User: The target is a TetR family transcriptional regulator from Actinomycetota: MRTPQQERSRATQQRLLDATVECLIEHGWSGTTTTLVAEKAGVSRGAQLHHYPTKAALVLAAVEHLAGRRAAEIRAEAASLPVRRLDRIVALLATAFTGPLYVAALEVWVAARTDPPLRAALVPLEARVGRELHRLAVDLLGADETQPGVRETVQATLDLLRGLGVANLLSDDGPRRRRILATWTANLATVLRPA

The starting binder is a nanobody: EVQLLESGGGLVQPGGSLRLSCAASGRTSYIYYMAWFRQAPGKERELVSEIYGLGITNYADSVKGRFTISRDNSKNTLYLQMNSLKPEDTAVYYCNARMSHWGKPKTYWGQGTLVTVSS

The two are predicted to dock like this:
């Protein structure tokens, strides 16, 4: 059980991480500073430095923490579905690639390509987050990765959803995305069939 | 906090059409799912149609082909186009939204809008 002081500290961390995502969406990587984040979070500069002393520390903590929370939410939501059909699971997994956290992650990913210190810090985080997301997809899809092509098909599914999430940033073409996902879900069903 | 306000209900003859709207306000950027439910007198609330992020939709069998769900993200508004209405579609229609943020899913409901299909 957490003490009241531990609850305040977690609340402060949560405000800082949320403000970081908002800053990344609004200002991009280059326009985000720890000072701006502390200001937006309503947190003192000293408290911000205590929790996350650098921009990279703050941003990477936000991405990893919120990604883990989002994965847990998706798992819980899948457990509460009245019908566990493949198309419903794909729809739920797709939500990982929408919304403020996804936009923030994209900003960091793009920035890291031309920022070697950021890239060096981001690569191991992306590996951890990627493994967790893959395992989530395997579990929810009921995929048996000992069968030929199944692992690669799960990887391809996540890459497709990620790409559709990127397309969604500039264009709200829901009918097109529905058609693509319906086609892919049908293909996915044939690969995931027991032998 | 999210607030949902339905509108567009009313009295319509069998075979007619109505368009329901649900305006969402508050912290709407974290909404990943929206749906229409309905509850007829003396019956349990049932799912009518739902829409996920990326525009993925599903419909109850009883309304498939007659109802169309859509969402305008720029207006934070959910729509239900109801065509070929039948007396059995008479119900209070509720807007539902789910947020996915901070490790806790949250569910929100509107107050409902009455649809009556009667000669």
């Amino acid at each position: 059980m957490r003490t009241p002081q531990q609850e305040r500290s977690r609340a402060t961390q949560q405000r800082l991480l949320d403000a970081t995502v908002e800053c990344l969406i609004e200002h991009g990587w280059s326009g985000t500073t720890t000072t701006l984040v502390a200001e937006k979070a309503g947190v003192s500069r000293g408290a911000q430095l205590h929790h996350y002393p650098t921009k990279a520390a703050l941003v990477l903590a936000a991405v990893e923490h919120l990604a883990g929370r989002r994965a847990a939410e998706i798992r819980a939501e899948a457990a509460s579905l009245p019908v566990r059909r493949l198309d419903r699971i794909v729809a739920l997994l797709a939500t990982a690639f929408t919304g403020p956290l996804y936009v923030a992650a994209l900003e960091v990913w793009v920035a890291a390509r031309t920022d070697p210190p950021l890239r060096a810090a981001l690569v191991p985080l992306e590996a951890r987050v990627g493994r967790e997301l893959h395992r989530l997809a395997v579990d929810l899809l009921g995929a048996d990765e000992t069968q030929p092509g199944v692992r690669e098909t799960v990887q391809a599914t996540l890459d497709l959803l990620r790409g559709l999430g990127v397309a969604n940033l500039l264009s709200d073409d829901g009918p097109r995305r529905r058609r693509i996902l319906a086609t892919w879900t049908a293909n996915l069903a044939t690969v995931l069939r027991p032998a | 906090e999210v607030q949902l306000l339905e509108s567009g209900g009313g009295l319509v003859q069998p075979g007619g059409s109505l368009r329901l709207s649900c305006a969402a306000s508050g912290r709407t950027s974290y909404i990943y799912y929206m749906a229409w439910f309905r509850q007829a007198p003396g019956k349990e609330r049932e799912l009518v149609s739902e829409i996920y992020g990326l525009g993925i939709t599903n419909y109850a069998d009883s309304v498939k082909g007659r109802f169309t769900i859509s969402r305008d993200n720029s207006k934070n508004t959910l729509y239900l186009q109801m065509n070929s209405l039948k007396p059995e579609d008479t119900a209070v229609y509720y807007c539902n939204a789910r947020m996915s943020h901070w490790g806790k899913p949250k569910t929100y409901w509107g107050q409902g809008t009455l649809v009556t299909v009667s000669s």

Where does it sit?

Advisor: On a mostly helical surface, where nonpolar target residues such as Ala91, Leu164 and Leu181 lie among charged ones such as Asp18, Glu73, Glu77 and Arg88. Numbering is sequential along each chain, with no antibody scheme. All structures and binding changes here are computed predictions, not lab measurements.

User: The binder's CDR3 Trp102 rests against target Asp18. Is Trp102Glu a gain, a loss or neutral?

Advisor: A predicted loss. The mutant has no reliable pose, but a carboxylate beside Asp18 would plausibly be repelled.

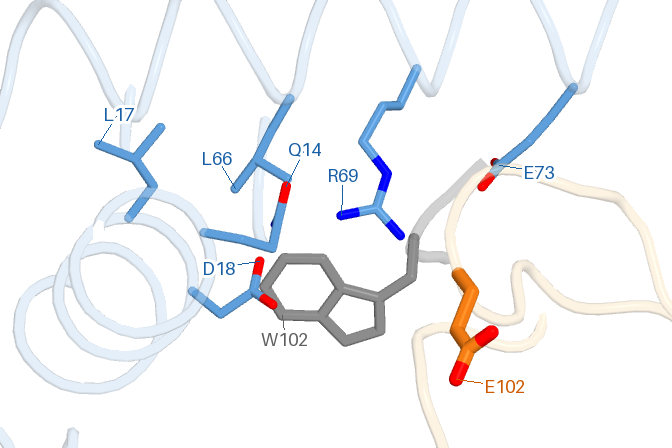
Trp102Glu near target Asp18, Leu66 and Arg69, with the old side chain gray, the new one orange and target residues blue. The close-ups each come from a single predicted structure, whose polar contacts are dashed; some don't hold up in repeat predictions, and the text doesn't count them.

User: In CDR2, Tyr52 lies against target Ala91. I only have budget for mutants that improve binding. Does Tyr52Asp qualify?

Advisor: It doesn't; predicted binding goes down, and the pose is uncertain. A short, charged side chain probably cannot cover that nonpolar spot.

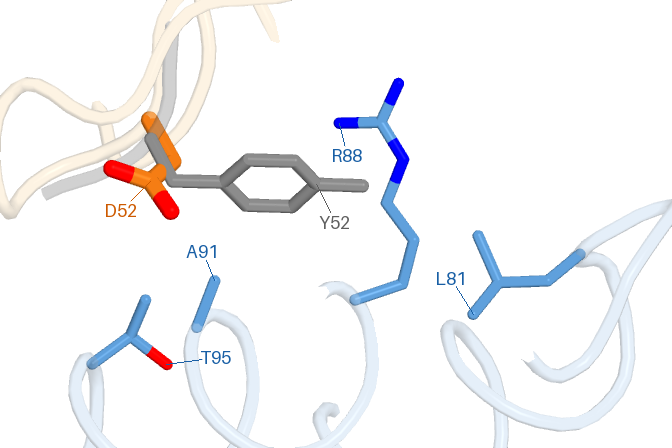
Tyr52Asp near target Arg88, Ala91 and Thr95.

User: Pro105 in CDR3 only grazes target Glu73. Following Pro105Thr, how does the binder compare?

Advisor: It is predicted to bind better and becomes the incumbent. Threonine also just brushes Glu73, so the contacts don't explain the gain.

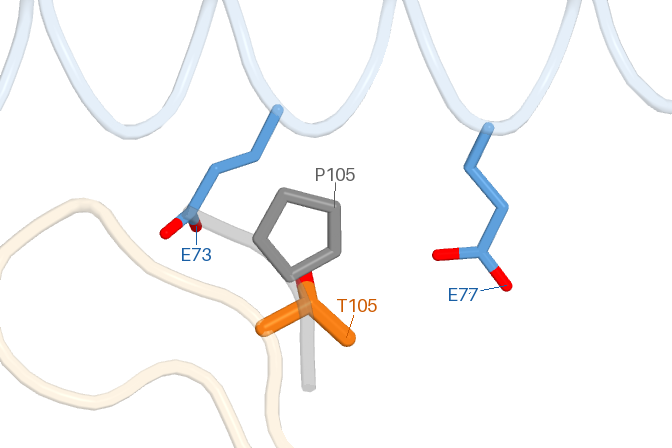
Pro105Thr near target Glu73 and Glu77.

User: CDR3's Arg98 forms a salt bridge with target Glu77. I need something at least as good as the incumbent. Does Arg98Tyr clear that bar?

Advisor: No, it falls far short in the prediction, with no dependable pose. Losing the positive partner for Glu77 is the likely cause.

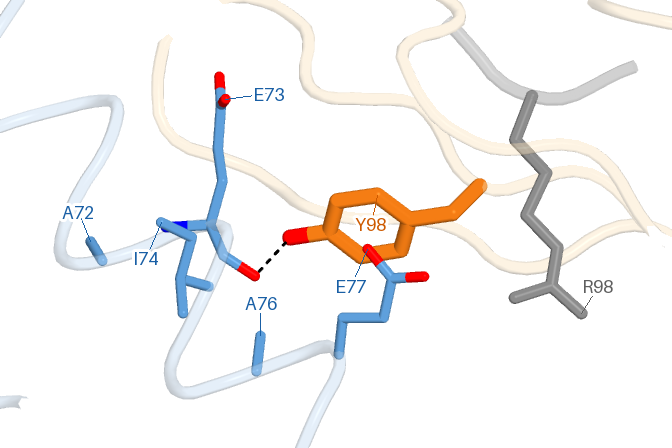
Arg98Tyr near target Glu73 and Glu77.

User: Leu54 in CDR2 nestles among target Ala94, Thr98, Leu164, Asn168 and Arg177. Would Leu54Phe lose grip?

Advisor: Yes, its modelled grip loosens. Its placement is unresolved, but the pocket may be too tight for a rigid ring.

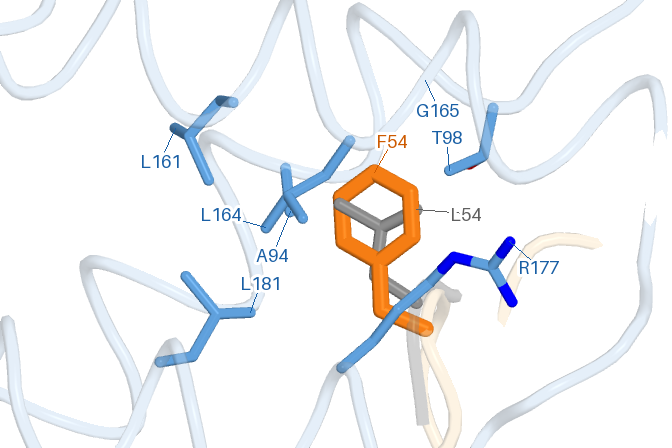
Leu54Phe near target Ala94, Thr98, Leu164 and Arg177.

User: CDR1's Tyr32 contacts target Arg70, Glu77 and Thr95, and hydrogen-bonds to Glu77. Is binding gained or reduced with Tyr32Val?

Advisor: Sharply reduced, the prediction says, and no trustworthy pose emerges. Valine presumably lacks both the reach and the hydroxyl for those contacts.

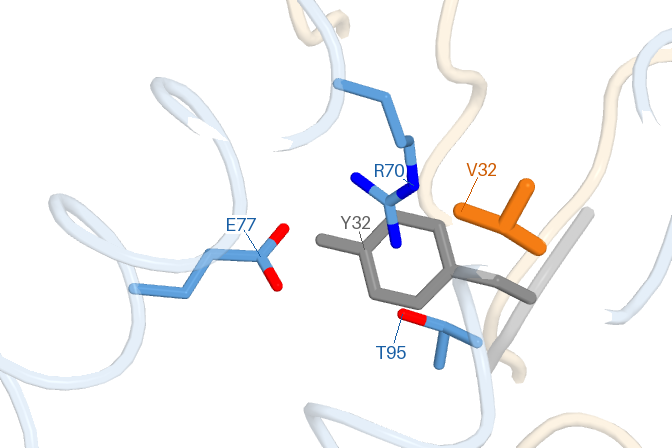
Tyr32Val near target Arg70, Glu77 and Thr95.

User: The incumbent's Trp102 touches target Asp18 and Leu66, while its backbone hydrogen-bonds to Gln14 and Arg69. How would you label Trp102Leu?

Advisor: A large predicted gain, making this the incumbent. Leucine gives up those backbone bonds and sits against target Asp18, Val21 and Glu22. Elsewhere, binder Thr105 gains a hydrogen bond to Glu73 and binder Leu54 reaches Leu181, while binder Arg27 loses a salt bridge with Glu22. A smaller, uncharged side chain may let the loop settle better beside this acidic helix.

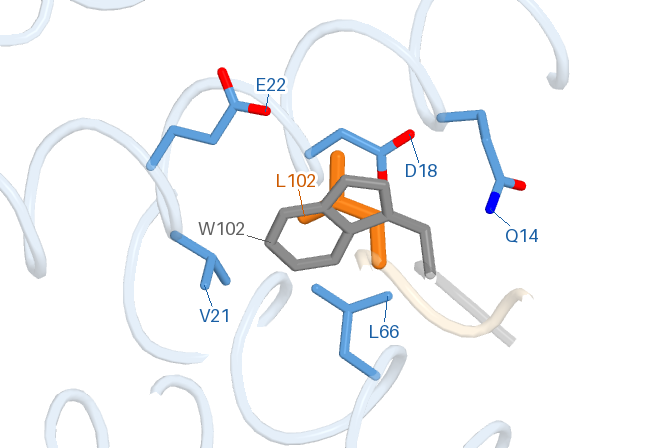
Trp102Leu near target Asp18, Val21, Glu22 and Leu66.

User: Gly53 in CDR2 makes only glancing contact with target Thr95 and Thr98. Does Gly53Asn earn a place in my budget?

Advisor: It doesn't; predicted binding is about flat, so the incumbent stays. Asparagine contacts and hydrogen-bonds to Thr98, but binder Leu54 slips off target Leu181. The two effects may cancel.

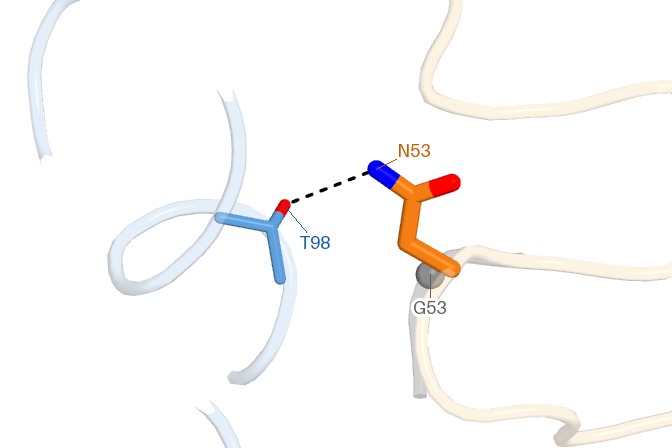
Gly53Asn beside target Thr98.

User: The binder's Tyr52 now covers target Ala91 and Leu92. How does Tyr52Pro compare with the incumbent?

Advisor: It is predicted to bind far worse, without a credible pose. Like aspartate, proline removes the broad ring that seems to suit this patch, and it may also distort the backbone.

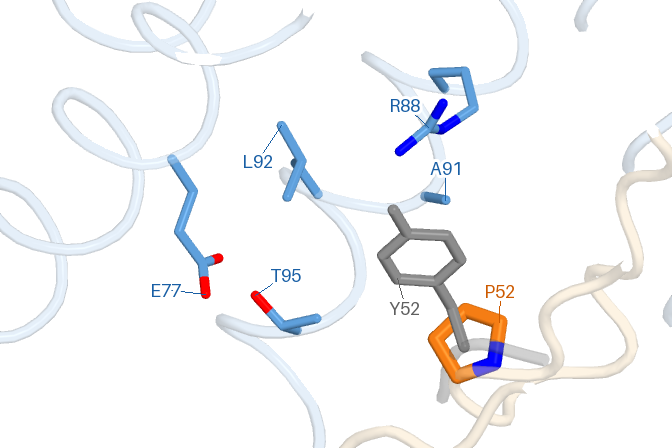
Tyr52Pro near target Ala91, Leu92 and Thr95.

User: The binder's Tyr32 still spans target Arg70, Glu77 and Thr95, hydrogen-bonding to Glu77. Does Tyr32Asn at least match the incumbent?

Advisor: No, it is computed to fall far short, and its pose is doubtful. Together with valine, this suggests that a short side chain, polar or not, cannot replace tyrosine's reach.

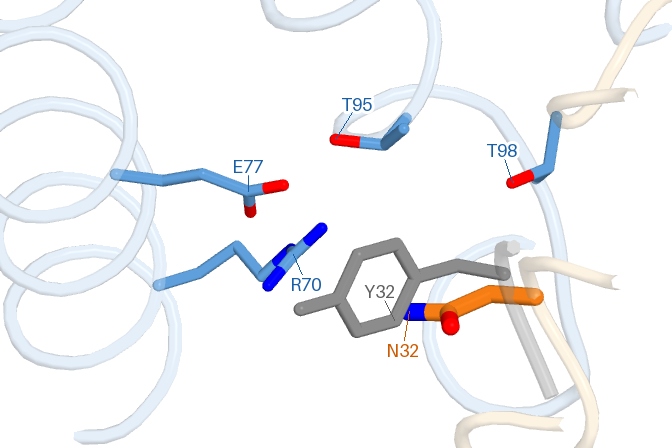
Tyr32Asn near target Arg70, Glu77 and Thr95.

User: Tyr30 in CDR1 leans on target Ile25 and Pro100. Would Tyr30Arg loosen the hold?

Advisor: Yes, greatly, in the prediction. There is no firm pose to inspect, but those nonpolar neighbours probably suit a ring better than a flexible, charged chain.

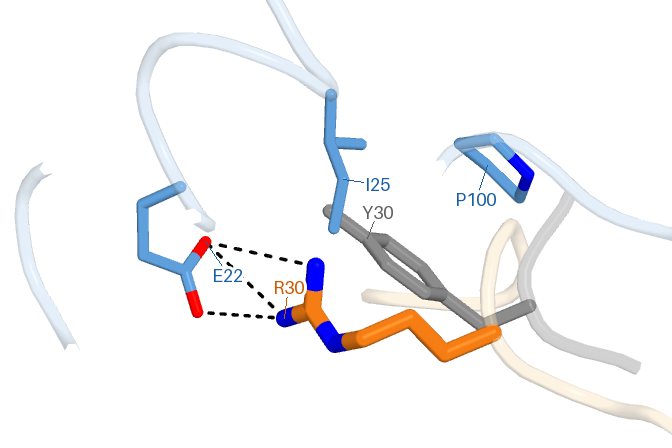
Tyr30Arg near target Glu22, Ile25 and Pro100.

User: The pocket around binder Leu54 now comprises target Ala94, Thr98, Leu164, Asn168, Arg177 and Leu181. Does Leu54Glu gain or reduce binding?

Advisor: Predicted binding drops steeply, and the pose cannot be trusted. Burying a charge is probably costly, even near Arg177. Given the phenylalanine result, both shape and nonpolar character seem to matter.

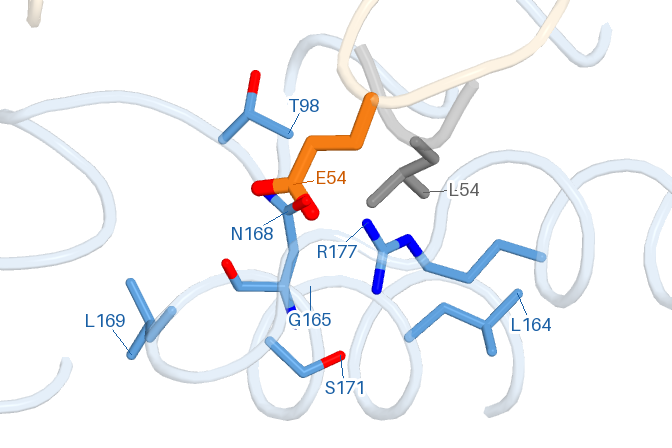
Leu54Glu, laid onto the earlier design's pose, near target Thr98, Leu164, Asn168 and Arg177.

User: His101 in CDR3 hydrogen-bonds to target Glu22. Gain, loss or neutral for His101Lys?

Advisor: About neutral as modelled, so it is not kept. Lysine makes a salt bridge with Glu22, perhaps worth little more than the hydrogen bond it replaces.

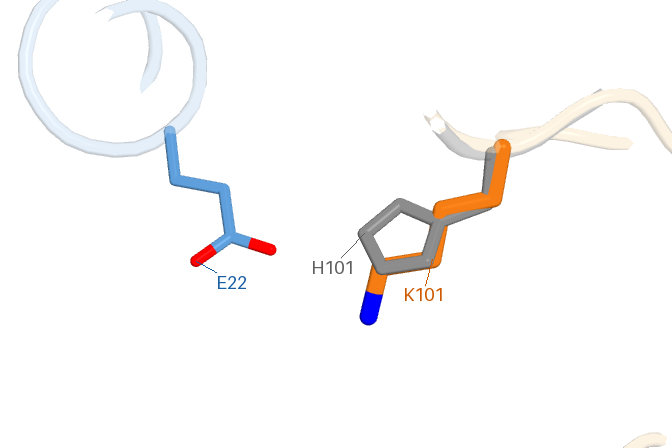
His101Lys beside target Glu22.

User: CDR2's Ile56 sits against target Ala91 and Leu181. Is Ile56Pro worth paying for?

Advisor: It is; predicted binding goes up, and it becomes the incumbent. Proline keeps both contacts, while binder Leu54 gains a backbone hydrogen bond to target Arg177 and loses touch with Leu181. Proline may steady the loop in a useful shape.

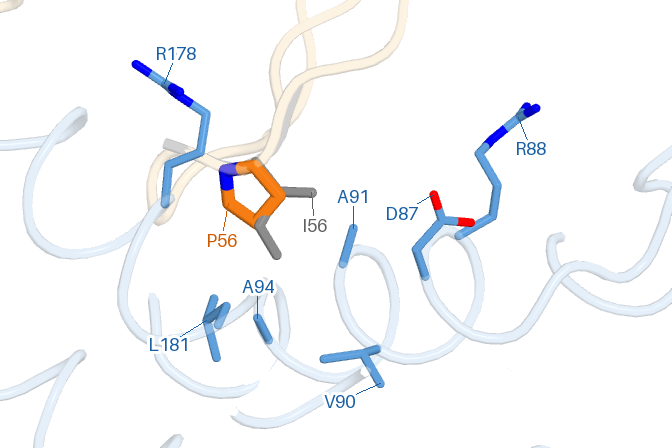
Ile56Pro near target Ala91, Arg178 and Leu181.

User: Asn58, also in CDR2, hydrogen-bonds to target Arg85 and touches Arg88. Where does Asn58Phe leave the binder?

Advisor: Ahead of the incumbent in predicted binding, so the change is kept. The Arg85 bond goes, and the ring lies across target Asp87, Arg88 and Ala91. That broader contact probably outweighs the lost bond.

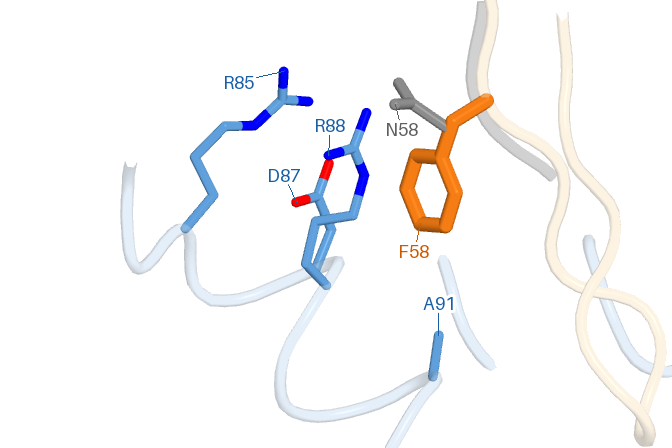
Asn58Phe near target Arg85, Asp87, Arg88 and Ala91.

User: Which design is best overall?

Advisor: The one carrying Ile56Pro/Asn58Phe/Trp102Leu/Pro105Thr. It is predicted to bind far better than the start, with a confidently modelled interface in which binder Arg27 again pairs with target Glu22.

Its sequence is: EVQLLESGGGLVQPGGSLRLSCAASGRTSYIYYMAWFRQAPGKERELVSEIYGLGPTFYADSVKGRFTISRDNSKNTLYLQMNSLKPEDTAVYYCNARMSHLGKTKTYWGQGTLVTVSS

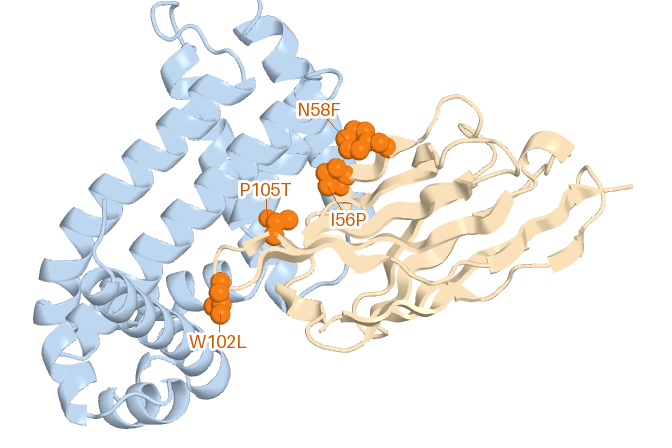
The final complex, with the target pale blue, the binder pale orange and the side chains that differ from the start as orange spheres.

User: So what does this target want from a binder?

Advisor: The predictions favor nonpolar packing from CDR2: leucine at binder position 54 in the pocket by target Leu164, and Tyr52, Pro56 and Phe58 around target Ala91. In CDR1, they favor tyrosines at 30, against target Pro100, and at 32, reaching target Glu77.

In CDR3, they favor Arg98 to pair with target Glu77, threonine at 105 by target Glu73, and a medium-sized, uncharged leucine at 102 beside target Asp18. The binder's Glu50 also forms a salt bridge with target Arg88, though no mutant tests its worth.

They argue against short side chains at binder positions 32 and 52, a ring or an acid at 54, arginine at 30, an acid at 102, and giving up the charge at 98. An added hydrogen bond at 53 or salt bridge at 101 brings no clear predicted benefit.